# Nanobody mutations against a PilZ domain-containing protein from Rhizobiaceae

Target sequence: MSMLMHVADAKPGQPTTLYKHFYIERPCRILVVGQHLKTKKKYRALLRHISIGGAMLDFSANILLPHHFFLEIEGFREEIGSSLVHRRGTELGLRFNMPLETGFVSRLIRMDFASGAI

Starting nanobody, numbered sequentially along its chain: QVQLVETGGGLVQTGGSLRLSCKASGRTSSIAVMGWFRQAPGKERDFVAKIIWRVGFTTYADSVKGRFTISRDNASNMVYLLMNNLKPEDTAVYYCAAQERPPDGKSVLDVPWYWGQGTQVTVSS

Here is the predicted structure of the unmutated complex.
């Protein structure tokens, strides 16, 4: 198993991805939308890993998550369609329904360094 | 190598408060997460609270939400656990814990925790 390809530490039977993922520490929200778009609940989380194909978050709300929801990253208005991959304690793994553009991930990583730098 | 030393444990009455402290030393520049776990007699070690060092994001076990507060002092490499409204069920050995920032391509799930020696908290009725 390549260190570069150690994707979300996938367990047996889970999909694997070949995307490089990066460590990050950026506030985000999980958006759960009720049927008919009448209810939108937002839950605070922290983005801990990201690739163009998925992310891993710290998430502590004690709720039952649907299989599909949206990710909203602080500083960006995009609501990123996402699917639940795994949940263990406060750790939440998700896959993006559409891969992100490489440029988006690069900008996000640079912003995270800038906010933590000098 | 990271070394963690807890202080502040002791005996306290139900409804009382106690503040635990943990000093991190050694190779601390790579620490990304600090937190507290506890182990009651005959039970497994349970998560209590953690704080993401750089950004201050906190998470808590449901059993302590609203009663316990984790905080940090970046300058001194200290993490604290303020425990209010203590109950007999909070009686345990409390361990400070830390995780390093994972290398590129490695998940936080694969990063082991460093552990302190523990400090006893006893809540009497």
């Amino acid at each position: 198993m390549s260190m570069l390809m150690h994707v979300a530490d996938a367990k047996p039977g889970q999909p694997t991805t070949l995307y490089k993922h990066f460590y990050i520490e950026r506030p985000c929200r999980i958006l759960v939308v009720g049927q008919h778009l009448k209810t939108k609940k937002k839950y605070r989380a922290l983005l801990r890993h990201i690739s163009i194909g998925g992310a891993m978050l710290d998430f502590s709300a004690n709720i039952l998550l649907p299989h599909h929801f949206f990710l909203e990253i602080e500083g960006f208005r995009e609501e990123i369609g996402s699917s639940l991959v795994h949940r263990r304690g406060t750790e939440l793994g998700l896959r993006f329904n559409m891969p992100l553009e490489t440029g988006f991930v690069s900008r996000l990583i640079r912003m995270d360094f800038a906010s933590g730098a000098i | 190598q990271v070394q963690l030393v807890e202080t502040g444990g002791g005996l306290v009455q139900t409804g009382g408060s106690l503040r635990l402290s943990c000093k991190a030393s050694g190779r601390t520049s790579s620490i990304a997460v600090m937190g507290w776990f506890r182990q009651a007699p005959g039970k497994e070690r349970d998560f209590v609270a953690k704080i993401i060092w750089r950004v201050g994001f906190t998470t808590y076990a449901d059993s302590v939400k609203g009663r316990f507060t984790i905080s940090r002092d970046n300058a001194s490499n200290m993490v604290y656990l303020l425990m209010n409204n203590l109950k007999p069920e909070d009686t345990a050995v409390y361990y400070c814990a830390a995780q390093e920032r994972p290398p590129d391509g490695k998940s936080v799930l694969d990063v082991p925790w460093y552990w302190g020696q523990g400090t006893q908290v006893t809540v009497s009725s």

All structures and binding effects described here are inferred by computation rather than observed.

## CDR2 and the CDR3 loop

The first mutation is Arg54Ile. The binder's Arg54, in CDR2, forms salt bridges with target Glu25 and Asp112, hydrogen-bonds to the Glu25 backbone and lies against Gly116. When it is introduced, the predicted complex is far weaker. No reliable pose emerges, plausibly because isoleucine lacks arginine's reach, charge and hydrogen-bond donors.

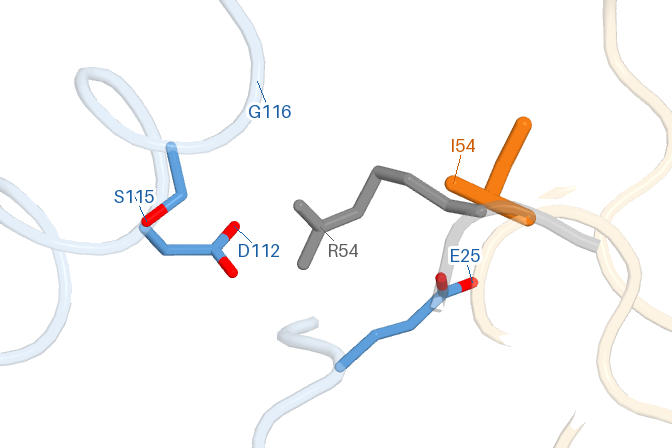
Arg54Ile near target Glu25 and Asp112, with the old side chain gray, the new one orange and target residues blue. In every panel, a dashed line is a polar contact in that particular model; the text goes by what most predictions agree on, which may be fewer bonds.

Ile52Tyr replaces a CDR2 residue resting on target Glu25, Leu46 and Arg48. Relative to the starting design, it makes the predicted interaction stronger, and this mutant becomes the working design. Tyr52 keeps the Leu46 and Arg48 contacts and hydrogen-bonds to target Arg48 and Asp58, while binder Lys50 gains a salt bridge to target Glu91. A ring with a polar tip appears to suit this partly hydrophobic, partly charged patch.

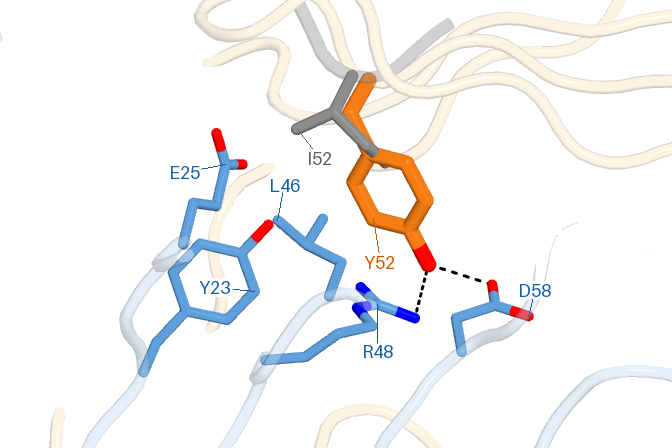
Ile52Tyr with target Tyr23, Glu25, Leu46, Arg48 and Asp58.

Phe57Thr + Pro102Leu + Lys106Ser spans CDR2 and CDR3. Phe57 covers target Ala45, Leu46 and Asp58 through Ser60, Pro102 lies on target Tyr23, and the Lys106 backbone bonds to target His49. For this mutant, predicted binding is much lower. It has no dependable pose, and although losing the aromatic ring may contribute, the mutations' effects cannot be separated.

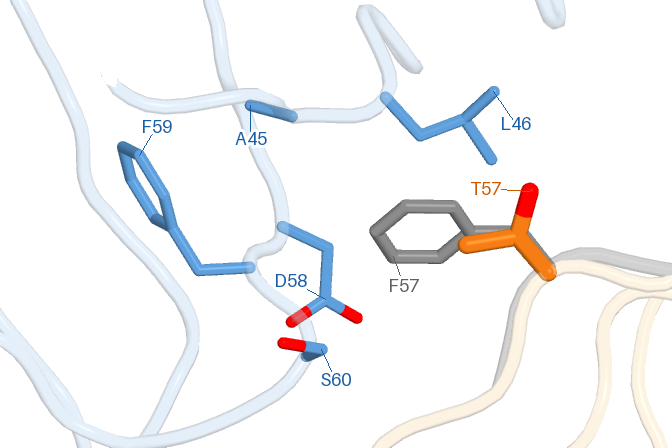
Phe57Thr, laid onto the earlier design's pose, with target Ala45, Leu46, Asp58, Phe59 and Ser60.

## CDR2 beside target Asp58

Thr58Val removes the hydroxyl from a binder residue that only grazes target Phe59 and Ser60. Compared with the working design, the computed outcome is negative for binding. Val58 makes no lasting contact, and the Lys50 salt bridge to target Glu91 disappears, as does binder Ala32's contact with target Tyr23. The effect is probably indirect, perhaps through the positioning of CDR2.

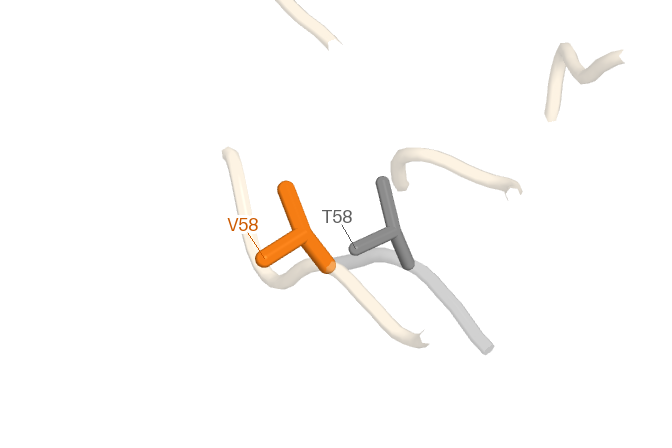
Thr58Val, with no target residue close enough to be drawn.

Phe57Leu alone changes the ring spread over target Ala45, Leu46 and Asp58 through Ser60. The mutant's predicted binding is greatly diminished. No credible pose is found, which suggests that hydrophobicity is insufficient here without a broad, flat side chain.

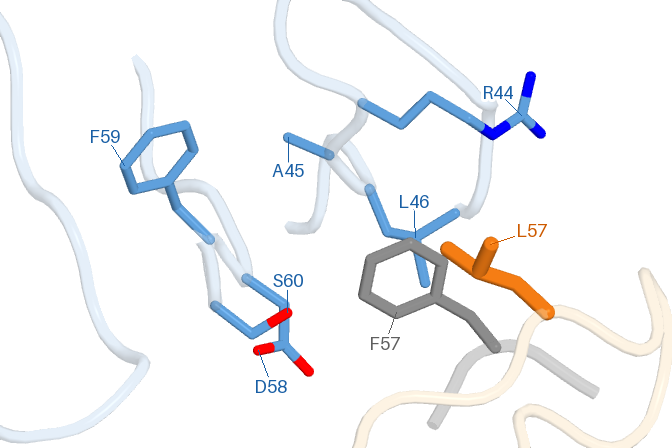
Phe57Leu near target Ala45, Leu46, Asp58, Phe59 and Ser60.

Lys50Ala truncates a CDR2 lysine that sits near the like charge of target Arg48 but pairs with target Asp58 and Glu91. According to the structural model, it sharply decreases binding. The mutant lacks a reliable pose, so the salt bridges likely outweigh any repulsion from Arg48.

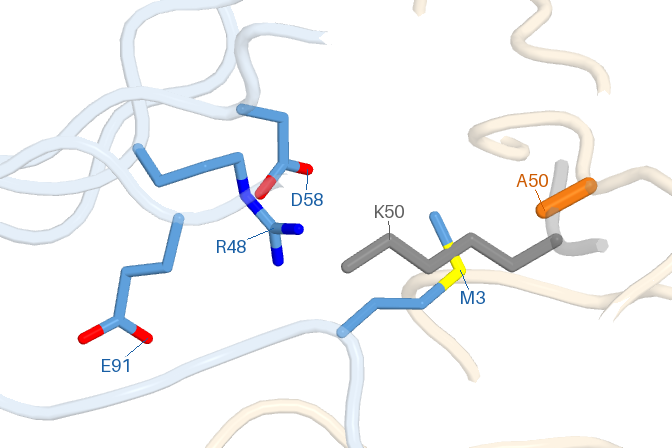
Lys50Ala with target Met3, Arg48, Asp58 and Glu91.

## CDR3 and its neighboring loops

Gly105Thr + Lys106Tyr + Val111Thr lies wholly in CDR3. The backbones of Gly105 and Lys106 hydrogen-bond to target His21 and His49 respectively, while Val111 has no persistent contact. With these mutations the modelled complex is tighter, and the mutant becomes the working design, retaining Tyr52.

In a shifted pose, Thr105 keeps the His21 bond and Thr111 remains uninvolved. Tyr106 bonds through its backbone to target Thr17 and lies along Leu18, Tyr19 and Lys20. Binder Asp104 gains a bond to the target's Tyr23 backbone, and binder Asp110 a salt bridge with target Arg88. The tyrosine's broad contact is an attractive explanation, but this mutant does not isolate it.

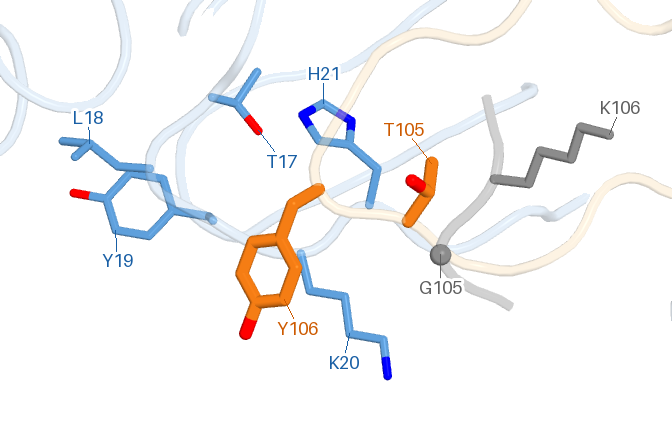
Lys106Tyr and Gly105Thr with target Thr17 through His21, the old binder laid onto the new pose.

In Arg54Tyr + Thr105Glu + Asp110Glu, the arginine being replaced now lies on target Phe113 and Ala114 and bonds to the Phe113 backbone. Thr105 bonds to target His21, and Asp110 pairs with target Arg88. Relative to the working design, the predicted interaction is far weaker. No pose is reliable, which echoes the earlier loss of Arg54, though any of the mutations could contribute.

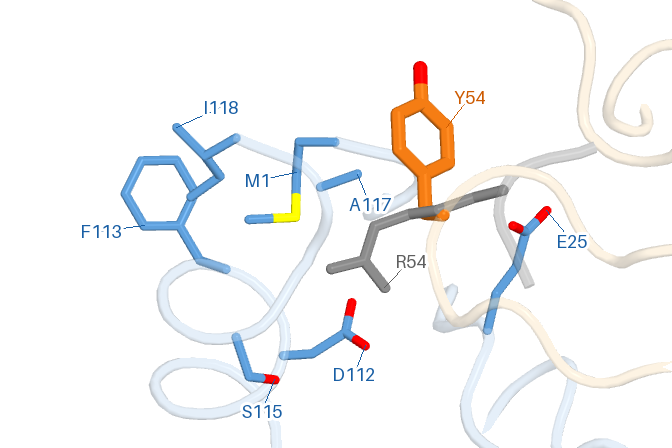
Arg54Tyr near target Glu25, Asp112, Phe113 and Ser115.

Asp110Glu alone lengthens the acid paired with target Arg88 by one carbon. For this mutant, computed binding is lower. Glu110 holds no stable contact, and Asp104 loses its bond to target Tyr23. The salt bridge seems to depend on geometry as well as charge.

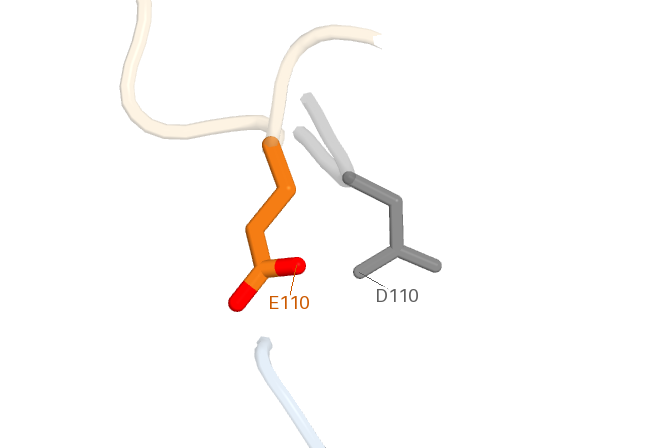
Asp110Glu, with the old binder laid onto the new pose and no target residue close enough to be drawn.

Ser30Tyr + Arg101Leu + Tyr106Leu extends into CDR1, where Ser30 has no regular target partner. Arg101 lies on target Tyr23 and bonds to its backbone, and Tyr106 follows the target's Thr17 to Lys20 loop. Against the working design, the computed outcome is strongly negative for binding. The pose shifts, Leu101 touches Tyr23 without the hydrogen bond, and neither Tyr30 nor Leu106 engages the target consistently. Binder Asp104 also releases target Phe22 and Tyr23, so a broad loosening of CDR3 is the likely cause.

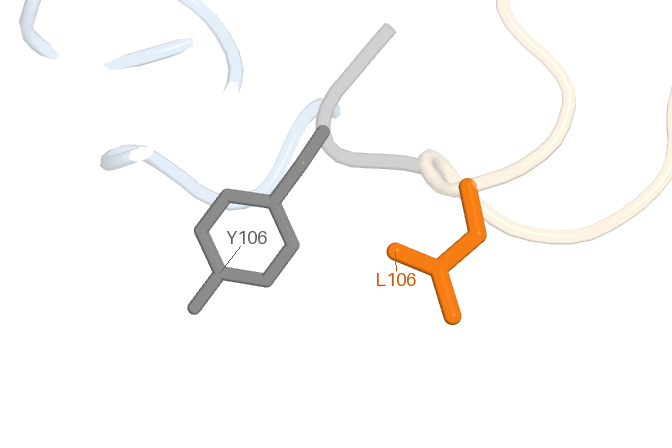
Tyr106Leu, with the old binder laid onto the new pose and no target residue close enough to be drawn.

Tyr52Leu + Arg101Tyr + Val108Phe replaces the tyrosine bonded to target Arg48 and Asp58, the arginine on target Tyr23, and a valine that brushes target Gln14 and Met56. Predicted binding is severely diminished. Without a trustworthy pose, lost hydrogen bonds cannot be distinguished from crowding by the new rings.

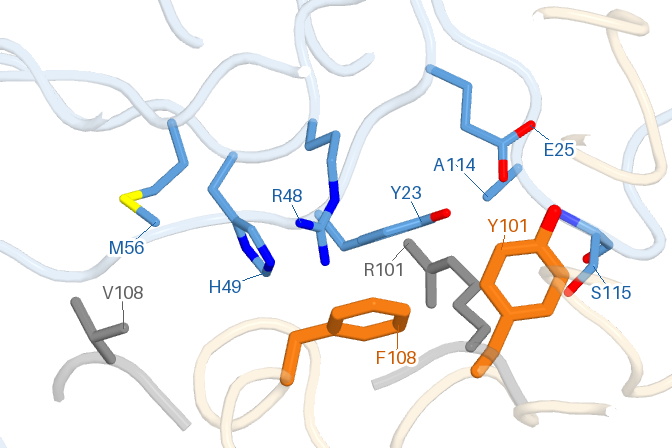
Val108Phe and Arg101Tyr, laid onto the earlier design's pose, near target Tyr23, Glu25, Arg48, His49 and Met56.

Val55Tyr + Thr59Asn + Thr105Gln alters three branched residues. Val55 rests on target Glu25 and Leu46, Thr59 on target Phe59, Ser60 and Thr90, and Thr105 bonds to the target's His21 backbone. According to the model, the combination greatly decreases binding. The pose changes, with Tyr55 moving to target Pro27 and the Gln105 backbone pairing with target Tyr23. Asn59 hydrogen-bonds to target Asp58 and the Phe59 backbone, but these new bonds apparently cannot compensate for the rearrangement.

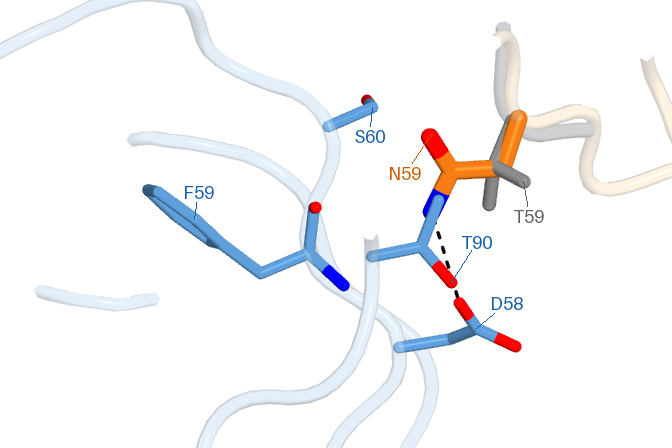
Thr59Asn with target Asp58, Phe59, Ser60 and Thr90.

## Contacts with target Tyr23, Arg88 and Glu25

Ala32Ser adds a hydroxyl to the CDR1 residue nestled against target Tyr23. When it is introduced, the predicted complex is weaker. Ser32 only skims target Tyr23 and Glu25, suggesting that a nonpolar methyl suits the ring better.

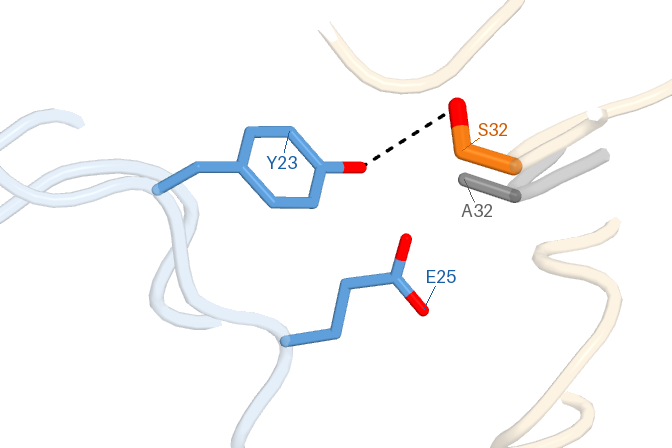
Ala32Ser with target Tyr23 and Glu25.

Asp110His removes the negative charge facing target Arg88. Relative to the working design, it makes the modelled interaction weaker. His110 has only a glancing contact with target Ser2. As with glutamate, both the salt bridge and Asp104's bond to target Tyr23 vanish, so aspartate may help hold CDR3 in place.

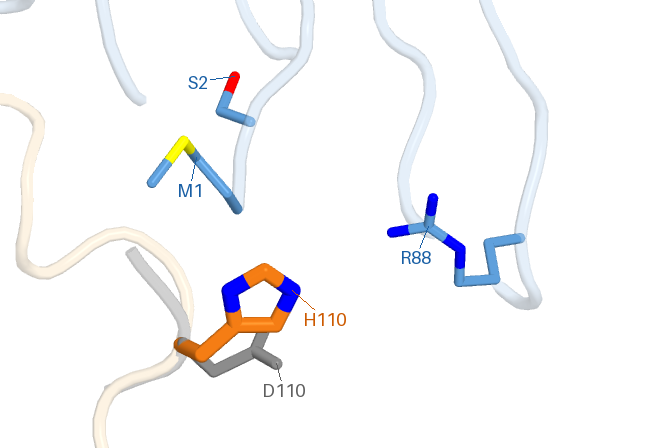
Asp110His with target Met1, Ser2 and Arg88.

Val55Asn places an amide where valine meets target Glu25 and Leu46. For this mutant, expected binding is lower. Asn55 makes only faint contact, and in the altered pose the Thr105 backbone slips from target His21 to Tyr23. The Val55Tyr combination shows a similar slip, consistent with a compact hydrophobic residue steadying the complex.

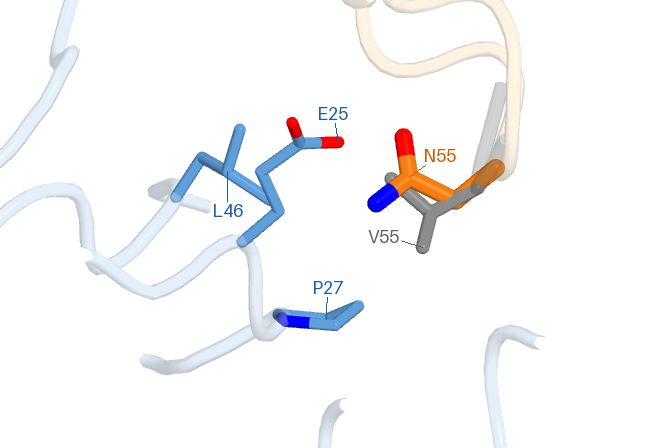
Val55Asn with target Glu25, Pro27 and Leu46.

## The CDR2 rings on target Leu46

Tyr52Phe deletes the hydroxyl from the residue that hydrogen-bonds to target Arg48 and Asp58. Compared with the working design, the computed outcome is negative for binding. Phe52 still lies against target Leu46, Arg48 and Asp58, but loses the hydrogen bonds and the Glu25 contact. The hydroxyl therefore seems to supply part of tyrosine's advantage.

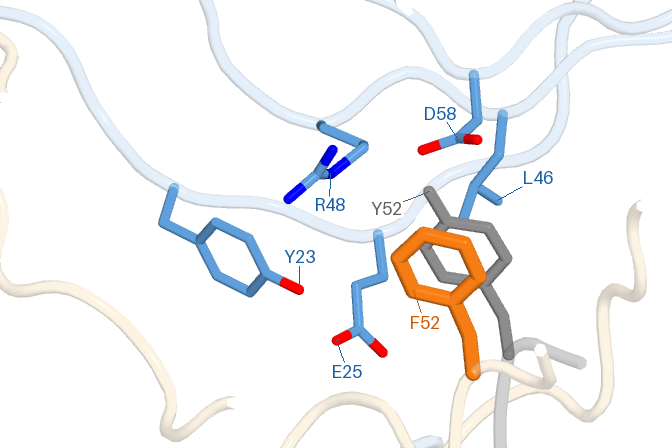
Tyr52Phe with target Tyr23, Glu25, Leu46, Arg48 and Asp58.

Phe57His substitutes a smaller, polar ring for the one covering target Ala45, Leu46, Asp58 and Phe59. The mutant's predicted binding is greatly diminished. His57 bonds to the target's Asp58 backbone but loses Phe59, the pose shifts, and binder Tyr52 no longer hydrogen-bonds to Asp58. Taken with the leucine and threonine mutants, this points to a need for a large nonpolar ring.

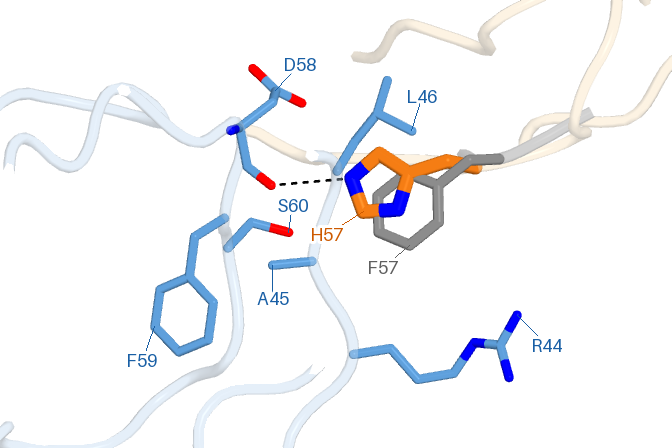
Phe57His near target Ala45, Leu46, Asp58, Phe59 and Ser60.

## The interface as a whole

The best design carries Ile52Tyr + Gly105Thr + Lys106Tyr + Val111Thr. It is predicted to bind better than the starting nanobody, with moderate confidence in the modelled interface.

Its sequence: QVQLVETGGGLVQTGGSLRLSCKASGRTSSIAVMGWFRQAPGKERDFVAKIYWRVGFTTYADSVKGRFTISRDNASNMVYLLMNNLKPEDTAVYYCAAQERPPDTYSVLDTPWYWGQGTQVTVSS

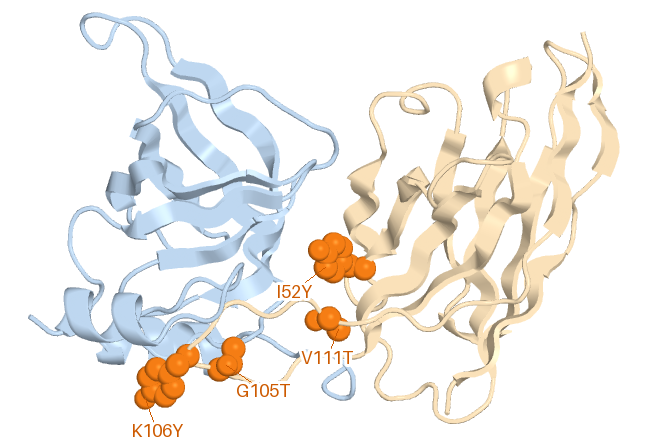
The whole final complex, with the target pale blue, the binder pale orange and side chains that differ from the start as orange spheres.

The predictions favor a CDR2 matched to the target's Leu46, Arg48 and Asp58 surface. On the binder, this means lysine at 50 for the target's acids, tyrosine at 52 for packing and hydrogen bonding, a long, positive arginine at 54, a compact valine at 55 and phenylalanine at 57. Threonine is preferred to valine at 58, despite its marginal contact.

Elsewhere, they favor a small nonpolar residue at binder position 32 against target Tyr23, and aspartate at 110 opposite target Arg88. They also favor a CDR3 following target Thr17 to Tyr23, with Arg101, Thr105 and Tyr106, although the evidence for these comes only from combined mutations.

The changes to avoid, by these predictions, are removing the charges at 50 and 54, shrinking the ring at 57, dropping the hydroxyl at 52, making 32 or 55 polar, and replacing Asp110, even with another acid.